A proline near the C-terminus gives the site its most distinctive feature, a rigid, nonpolar ring in a short loop beside a helix. The target is a DUF6894 domain-containing protein from Salinarimonas, possibly a single domain of it, and the binder is a helical minibinder of 85 residues.

Target sequence: MPVYYFHIRSERGVHPDTEGVRLADGEAVRREAIDRALVEMSEGAKHDEDRMRWMFDVRDDADRPVLSFPFADAIPAG

Starting binder: DDFDDDDDDDEFNAEFLAKFKKAMRKNSKVLRKLKRRIKSSGMSDAERRRFIRLVAKNMMKALGVDDEELLEMAMDELDDFLNED

The predicted pose of the binder on its target:
């Protein structure tokens, strides 16, 4: 099962994911991005920080881009 | 007492609320995840309200709406949903 890294990009820079996670496919990657974005935005709200403009830069273990996921996309848009 | 707000805005506000509630039902799975995280996070009421504001603004943007009165209505709908079980 491939390993993916969910790096966070924000106006402050990049917060690297040093752990990674094994996921079966691209649908699982997107589902994981939604779950993690919800966590990050709820944490931001506790610190009076709007993280809606943050994004995941998801990479595989060869450091190839897999998914570019703005946190706002985790919130229902329709 | 704004007469225009009472009569014409009532129908407009009702149409908005129907669209917003439809969007909430469409995305109920994500909203239930959000509810669980808010409950487990130990948020104060003020912190929760700030988060609800961000969520409501994002959903309204997707509906093409940017209005402070409608934002308050949307926040109340989300707050009601999040306090339901």

All structures and binding effects here are computed, and experiments might show otherwise. At the start, binder helices 1 and 2 lie against the target's helix, around L38 to K46, and its terminal loop, around I75 and P76. Each step mutates the template, the best binder so far. Residues belong to the binder unless identified as the target's.

## Step 1: N27R+L34N

Carrying N27R+L34N, the binder is predicted to form a weaker interaction than the template does. N27 rests on target P76 and L34 grazes target L38, but the variant has no reliable placement. Adding charge and polarity beside these nonpolar residues may be unfavorable.

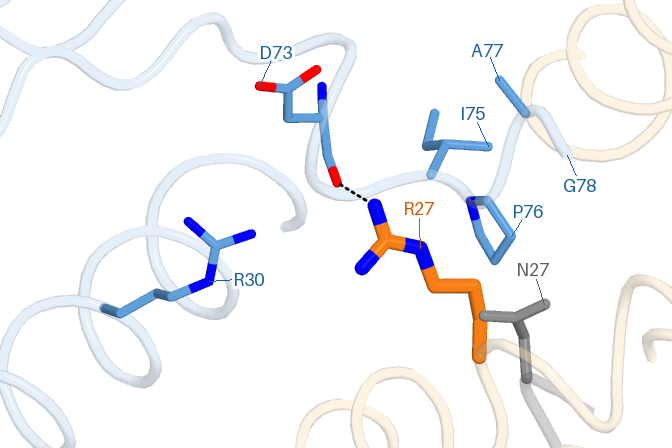
N27R near target I75, P76, A77 and G78, with the old side chain gray, the new one orange and target residues blue. Dashes in these pictures mark polar contacts in a single prediction; a bond that most other predictions lack is treated as absent in the text.

## Step 2: F51V+V55W

The predicted effect of F51V+V55W is that binding gets weaker. F51 covers target M41, S42 and A45, while V55 meets target I75. The variant's position is uncertain, but valine could leave the first patch underfilled, and tryptophan could crowd the second.

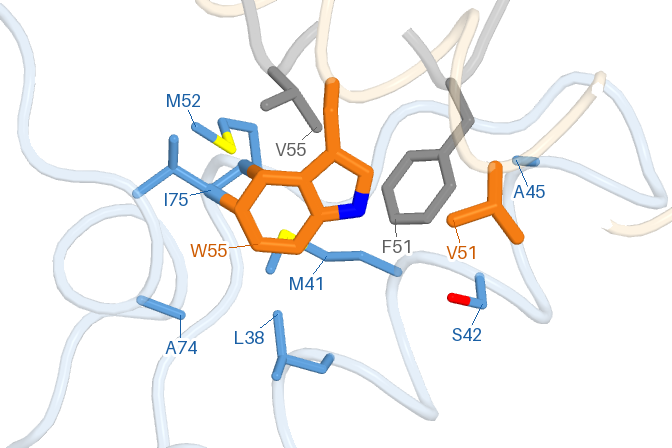
F51V+V55W with target M41, S42, A45 and I75.

## Step 3: L31F+R37Y+V55L

L31F+R37Y+V55L is likely a wash, and the template stays. F31 still lies on target P76 and L55 on target I75, so nonpolar replacements preserve both contacts. Y37 keeps the arginine's contact with target V39 and also reaches target L38, without a net benefit to the variant.

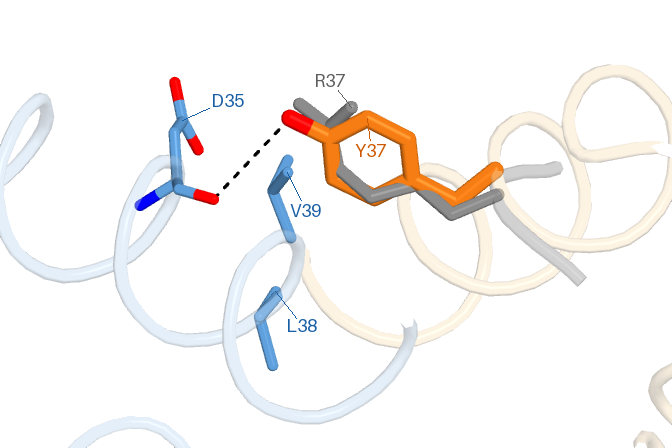
R37Y with target D35, L38 and V39.

## Step 4: L31K+E47R

L31K+E47R yields a binder expected to grip the target less firmly than the template. L31 contacts target P76 and E47 lies against target K46. No dependable complex emerges, plausibly because one mutation brings charge to a nonpolar contact and the other sets a positive group beside a lysine.

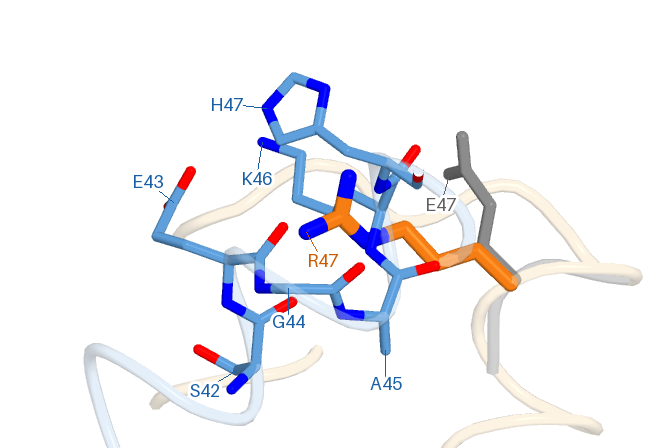
E47R near target A45 and K46, overlaid on the template's pose.

## Step 5: E47L+V55A

The E47L+V55A variant is thought to be less able to bind the target. Its placement is unresolved. Leucine removes the negative charge next to target K46, and alanine may be too short to reach target I75 as V55 does. Either loss could be responsible.

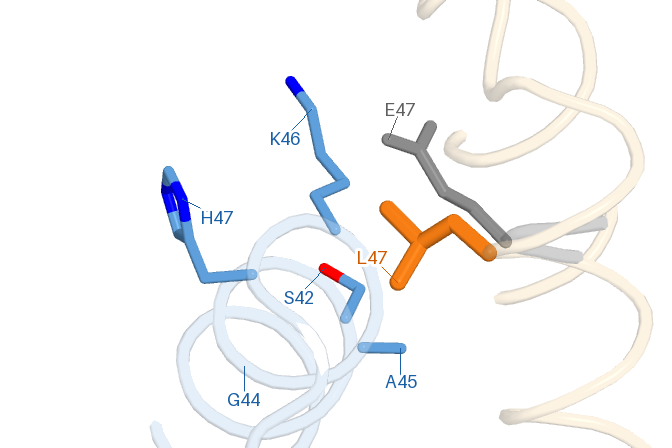
E47L near target S42, A45 and K46, overlaid on the template's pose.

## Step 6: K26R+K33R

Carrying K26R+K33R, the binder forms a stronger predicted interaction and becomes the template. Where K26 simply touches target G78, R26 hydrogen-bonds to its backbone, a role suited to arginine's several donor groups. R33 gives up the lysine's salt bridge to target D35 but spreads from target L38 onto target I34.

Elsewhere, V55 gains target P76 and N58 loses its hydrogen bond to the target A72 backbone. The gain cannot be assigned to either arginine alone.

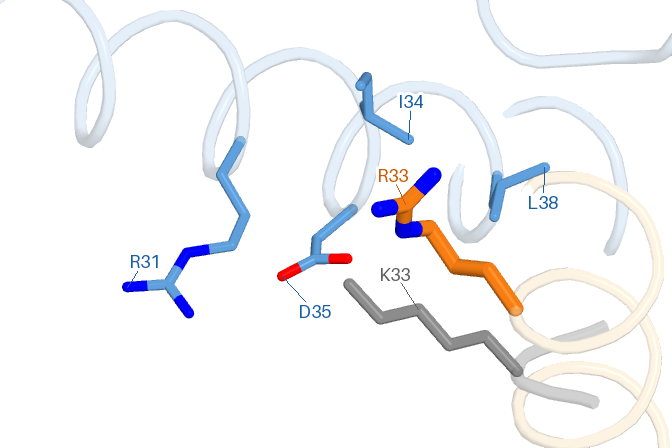
K33R with target R31, I34, D35 and L38.

## Step 7: R26T+L34M

The predicted effect of R26T+L34M is that binding weakens. T26 loses the hydrogen bond to target G78 and finds no lasting partner, presumably because it is too short. M34 trades the leucine's faint contact with target L38 for packing on target I75 and P76, which evidently does not rescue the pair.

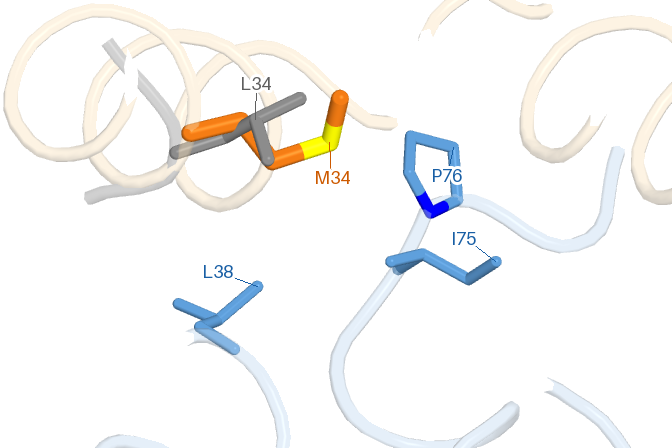
L34M with target L38, I75 and P76.

## Step 8: V55I+A62G

V55I+A62G is likely an improvement, and is carried forward. V55 contacts target I75 and P76, whereas I55 contacts only the proline. G62 gives up the alanine's contact with target A77 and just brushes target G78.

The gains appear on helix 1, where N27 hydrogen-bonds to the target A77 backbone and L34 settles onto target L38 and P76. The mutations may therefore act by letting the target's loop sit differently between the helices.

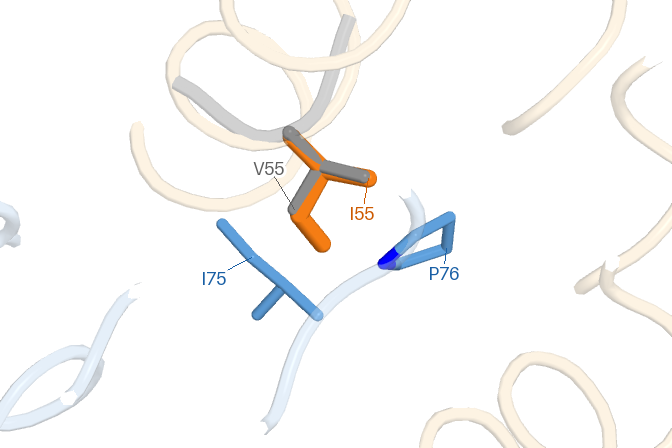
V55I with target I75 and P76.

## Step 9: L31M+F51Y

L31M+F51Y yields a binder predicted to grip the target far less firmly. M31 retains target P76. Y51 retains target M41, S42 and A45 and adds a hydrogen bond to the target L38 backbone. These contacts do not explain the drop, although burying a hydroxyl can cost more than its hydrogen bond repays.

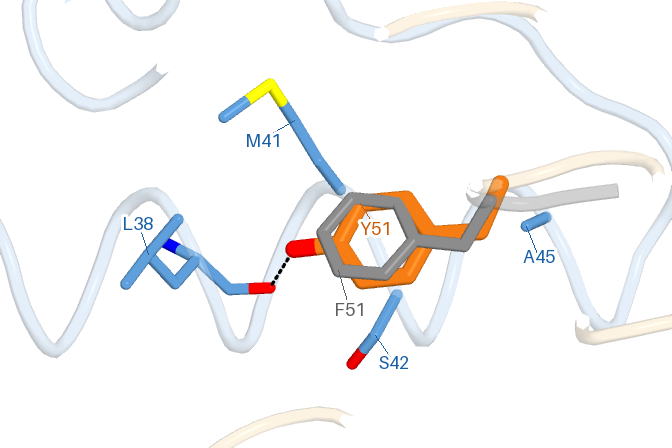
F51Y with target L38, M41, S42 and A45.

## Step 10: E47W+M59N

The E47W+M59N variant is thought to be much less able to bind. It has no trustworthy docked arrangement. Tryptophan replaces the acid beside target K46 with a bulky neutral ring, while asparagine is a short, polar substitute for the methionine that lies on target P76.

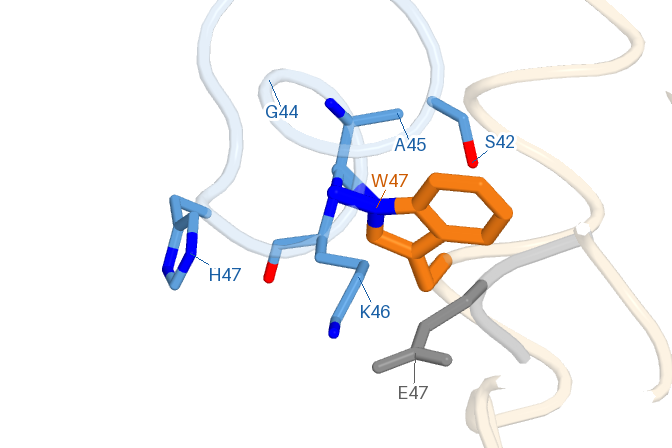
E47W with target S42, A45 and K46.

## Step 11: M43I+E47A

Carrying M43I+E47A, the binder is expected to interact far more weakly than the template, and cannot be placed with confidence. M43, in the loop between helices 1 and 2, contacts target S42 and K46, and E47 meets the same lysine. A branched side chain and a truncated one may together dismantle this pocket.

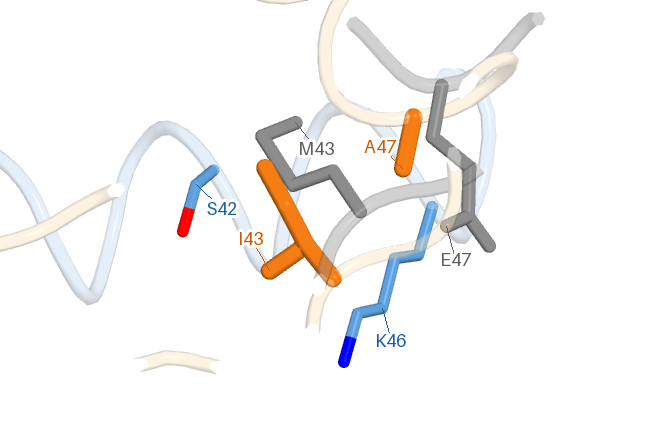
M43I+E47A with target S42 and K46.

## Step 12: R26L+R33G+L34Y

The expected effect of R26L+R33G+L34Y is that binding gets much weaker. The variant's binding mode is unclear, and each mutation offers a possible cause. Leucine cannot make R26's side-chain hydrogen bond to target G78. Glycine removes R33's packing on target I34 and L38 and may loosen the helix. Tyrosine may overfill L34's space between target L38 and P76.

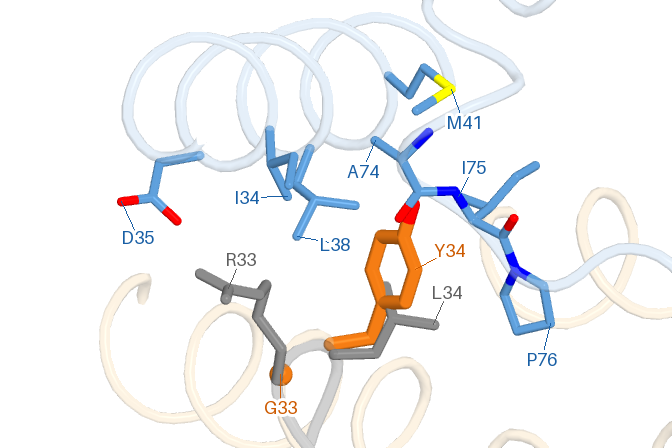
R33G+L34Y near target I34, L38 and P76, overlaid on the template's pose.

## Step 13: N27M+M59W

N27M+M59W is likely a major setback. N27 and M59 both contact target P76, and N27 also hydrogen-bonds to the target A77 backbone. With no convincing complex to inspect, the lost polar group and the added bulk around the proline are both suspects.

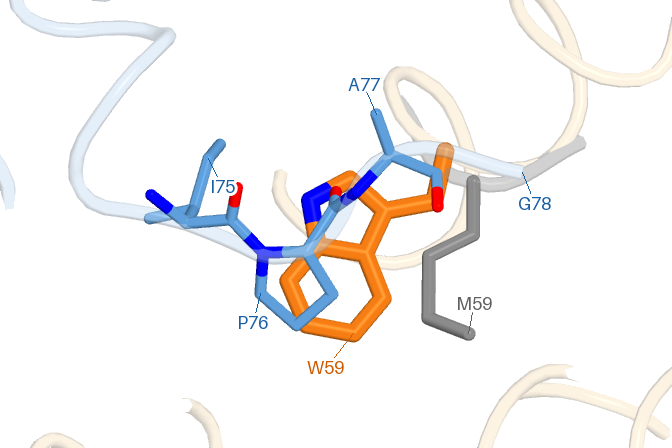
M59W near target I75, P76 and A77, overlaid on the template's pose.

## Step 14: D2P+R37V+N58R+M73L

D2P+R37V+N58R+M73L yields a binder modelled to grip more firmly, and it becomes the template. N58 contacts target M52 and I75 and hydrogen-bonds to the target P76 backbone. R58 instead lies along target A72, I75 and A77, hydrogen-bonds to the target A72 backbone and forms a salt bridge with target D73. Its long stem and charged tip suit this mixed surface, making it a plausible, though not isolated, source of the gain.

V37 preserves contact with target L38 and V39, while positions 2 and 73 remain off the interface. Elsewhere, R33 meets target R31 and I55 reaches target I75, but N27 loses its hydrogen bond, V30 leaves target I75 and L31 leaves target P76.

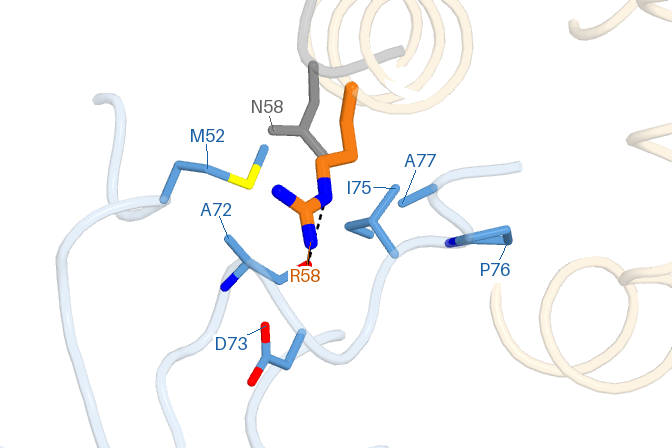
N58R with target M52, A72, D73, I75 and A77.

## Step 15: L34Y+E47V+L54E+M59K

The L34Y+E47V+L54E+M59K variant is thought to be far less able to bind, and it lacks a reliable placement. L54 rests on target D50, so glutamate would bring like charges together. Lysine adds charge where M59 skims target I75 and P76. The variant also loses the acid beside target K46 and gains bulk near target L38, so no single cause stands out.

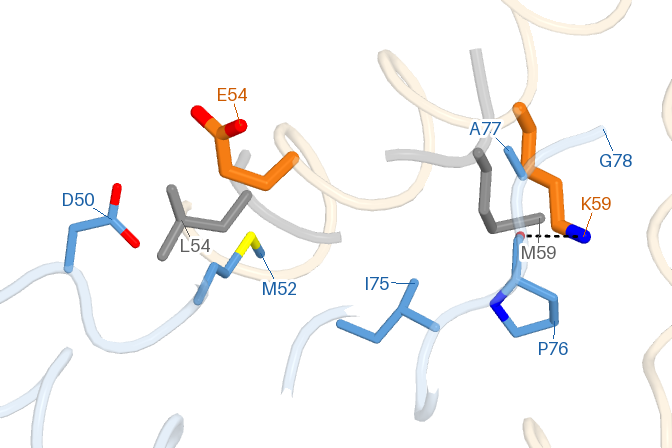
L54E+M59K with target D50, M52, I75 and P76.

## Step 16: N27I+R58F

Carrying N27I+R58F, the binder forms a much weaker predicted interaction than the template. Its orientation is uncertain. Phenylalanine can supply neither R58's salt bridge to target D73 nor its hydrogen bond to target A72, and isoleucine removes the polar group beside target P76. Nonpolar packing alone seems insufficient along this loop.

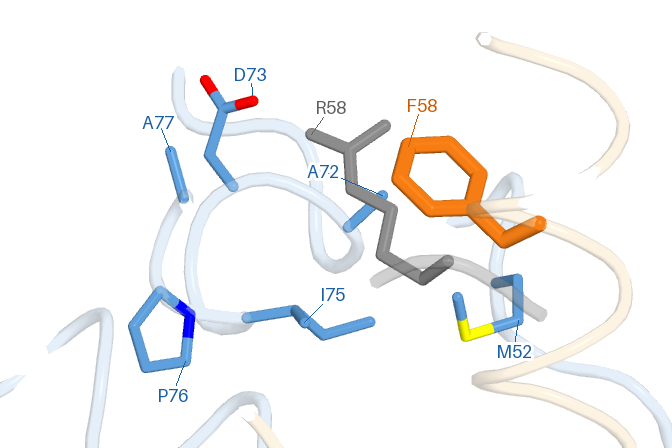
R58F with target A72, D73, I75 and A77.

## Step 17: V30S+L34I+K61E

The predicted effect of V30S+L34I+K61E is that binding strengthens, and all three mutations enter the template. S30 keeps the valine's contact with target P76, and I34 packs against target L38, which L34 only grazes. R33 also moves off target R31 and onto target L38. Closer packing around that leucine may explain the gain. Position 61 has no persistent target contact before or after, though its charge reversal could act indirectly.

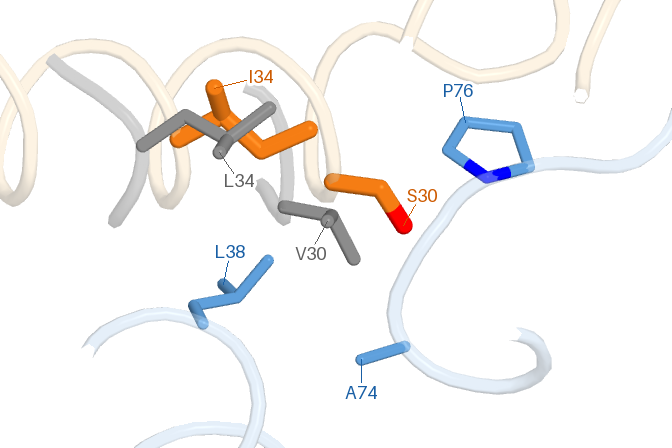
V30S+L34I with target L38, A74 and P76.

## Step 18: N27H+D76E

N27H+D76E is likely a wash, so the template is retained. H27 stays on target P76 and adds a hydrogen bond to the target G78 backbone, while binder position 76 in helix 3 stays clear of the target. The extra bond brings no evident net advantage.

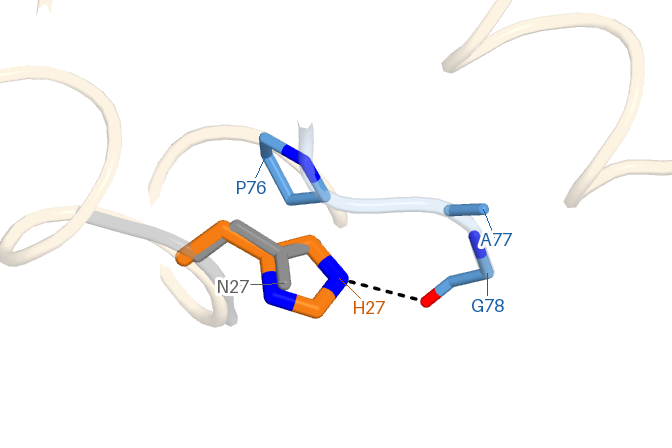
N27H with target P76, A77 and G78.

## The final design and its interface

The best design comes from step 17 and accumulates the mutations of steps 6, 8, 14 and 17. It is predicted to bind far better than the starting binder, with a confidently modelled interface.

Final binder: DPFDDDDDDDEFNAEFLAKFKKAMRRNSKSLRRIKRVIKSSGMSDAERRRFIRLIAKRMMEGLGVDDEELLELAMDELDDFLNED

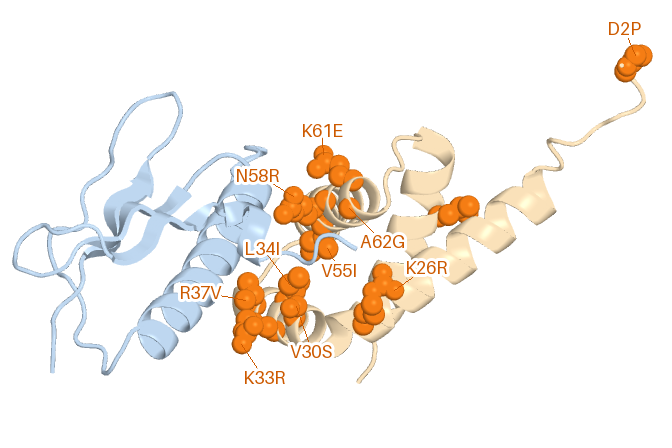
The final complex, with the target pale blue, the binder pale orange and side chains that differ from the start shown as orange spheres.

Because mutations always come in groups, preferences at individual positions are inferences. At the target's terminal loop, the predictions favor moderate nonpolar side chains, I55 on target I75 and M59 on target P76, with compact polar N27 and S30 also on the proline. Histidine appears tolerated at 27. Arginines secure the edges, R26 at the target G78 backbone and R58 at target A72 and D73.

Along the target's helix, the predictions favor aliphatic I34 and V37 on target L38, and F51 over target M41, S42 and A45. R33 adds packing and, in the final model, a salt bridge to target D35, despite lying near target R31. M43, E47 and the S41 backbone hold target K46. Just beyond, L54 covers target D50 and M52, and R50, never varied, pairs with target D48.

The predictions disfavor variants that remove the acid at 47, replace the arginines at 26 or 58, or alter F51 or M59. They also argue against tyrosine at 34, very large or very small residues at 55, and new charges at the nonpolar contacts with target P76.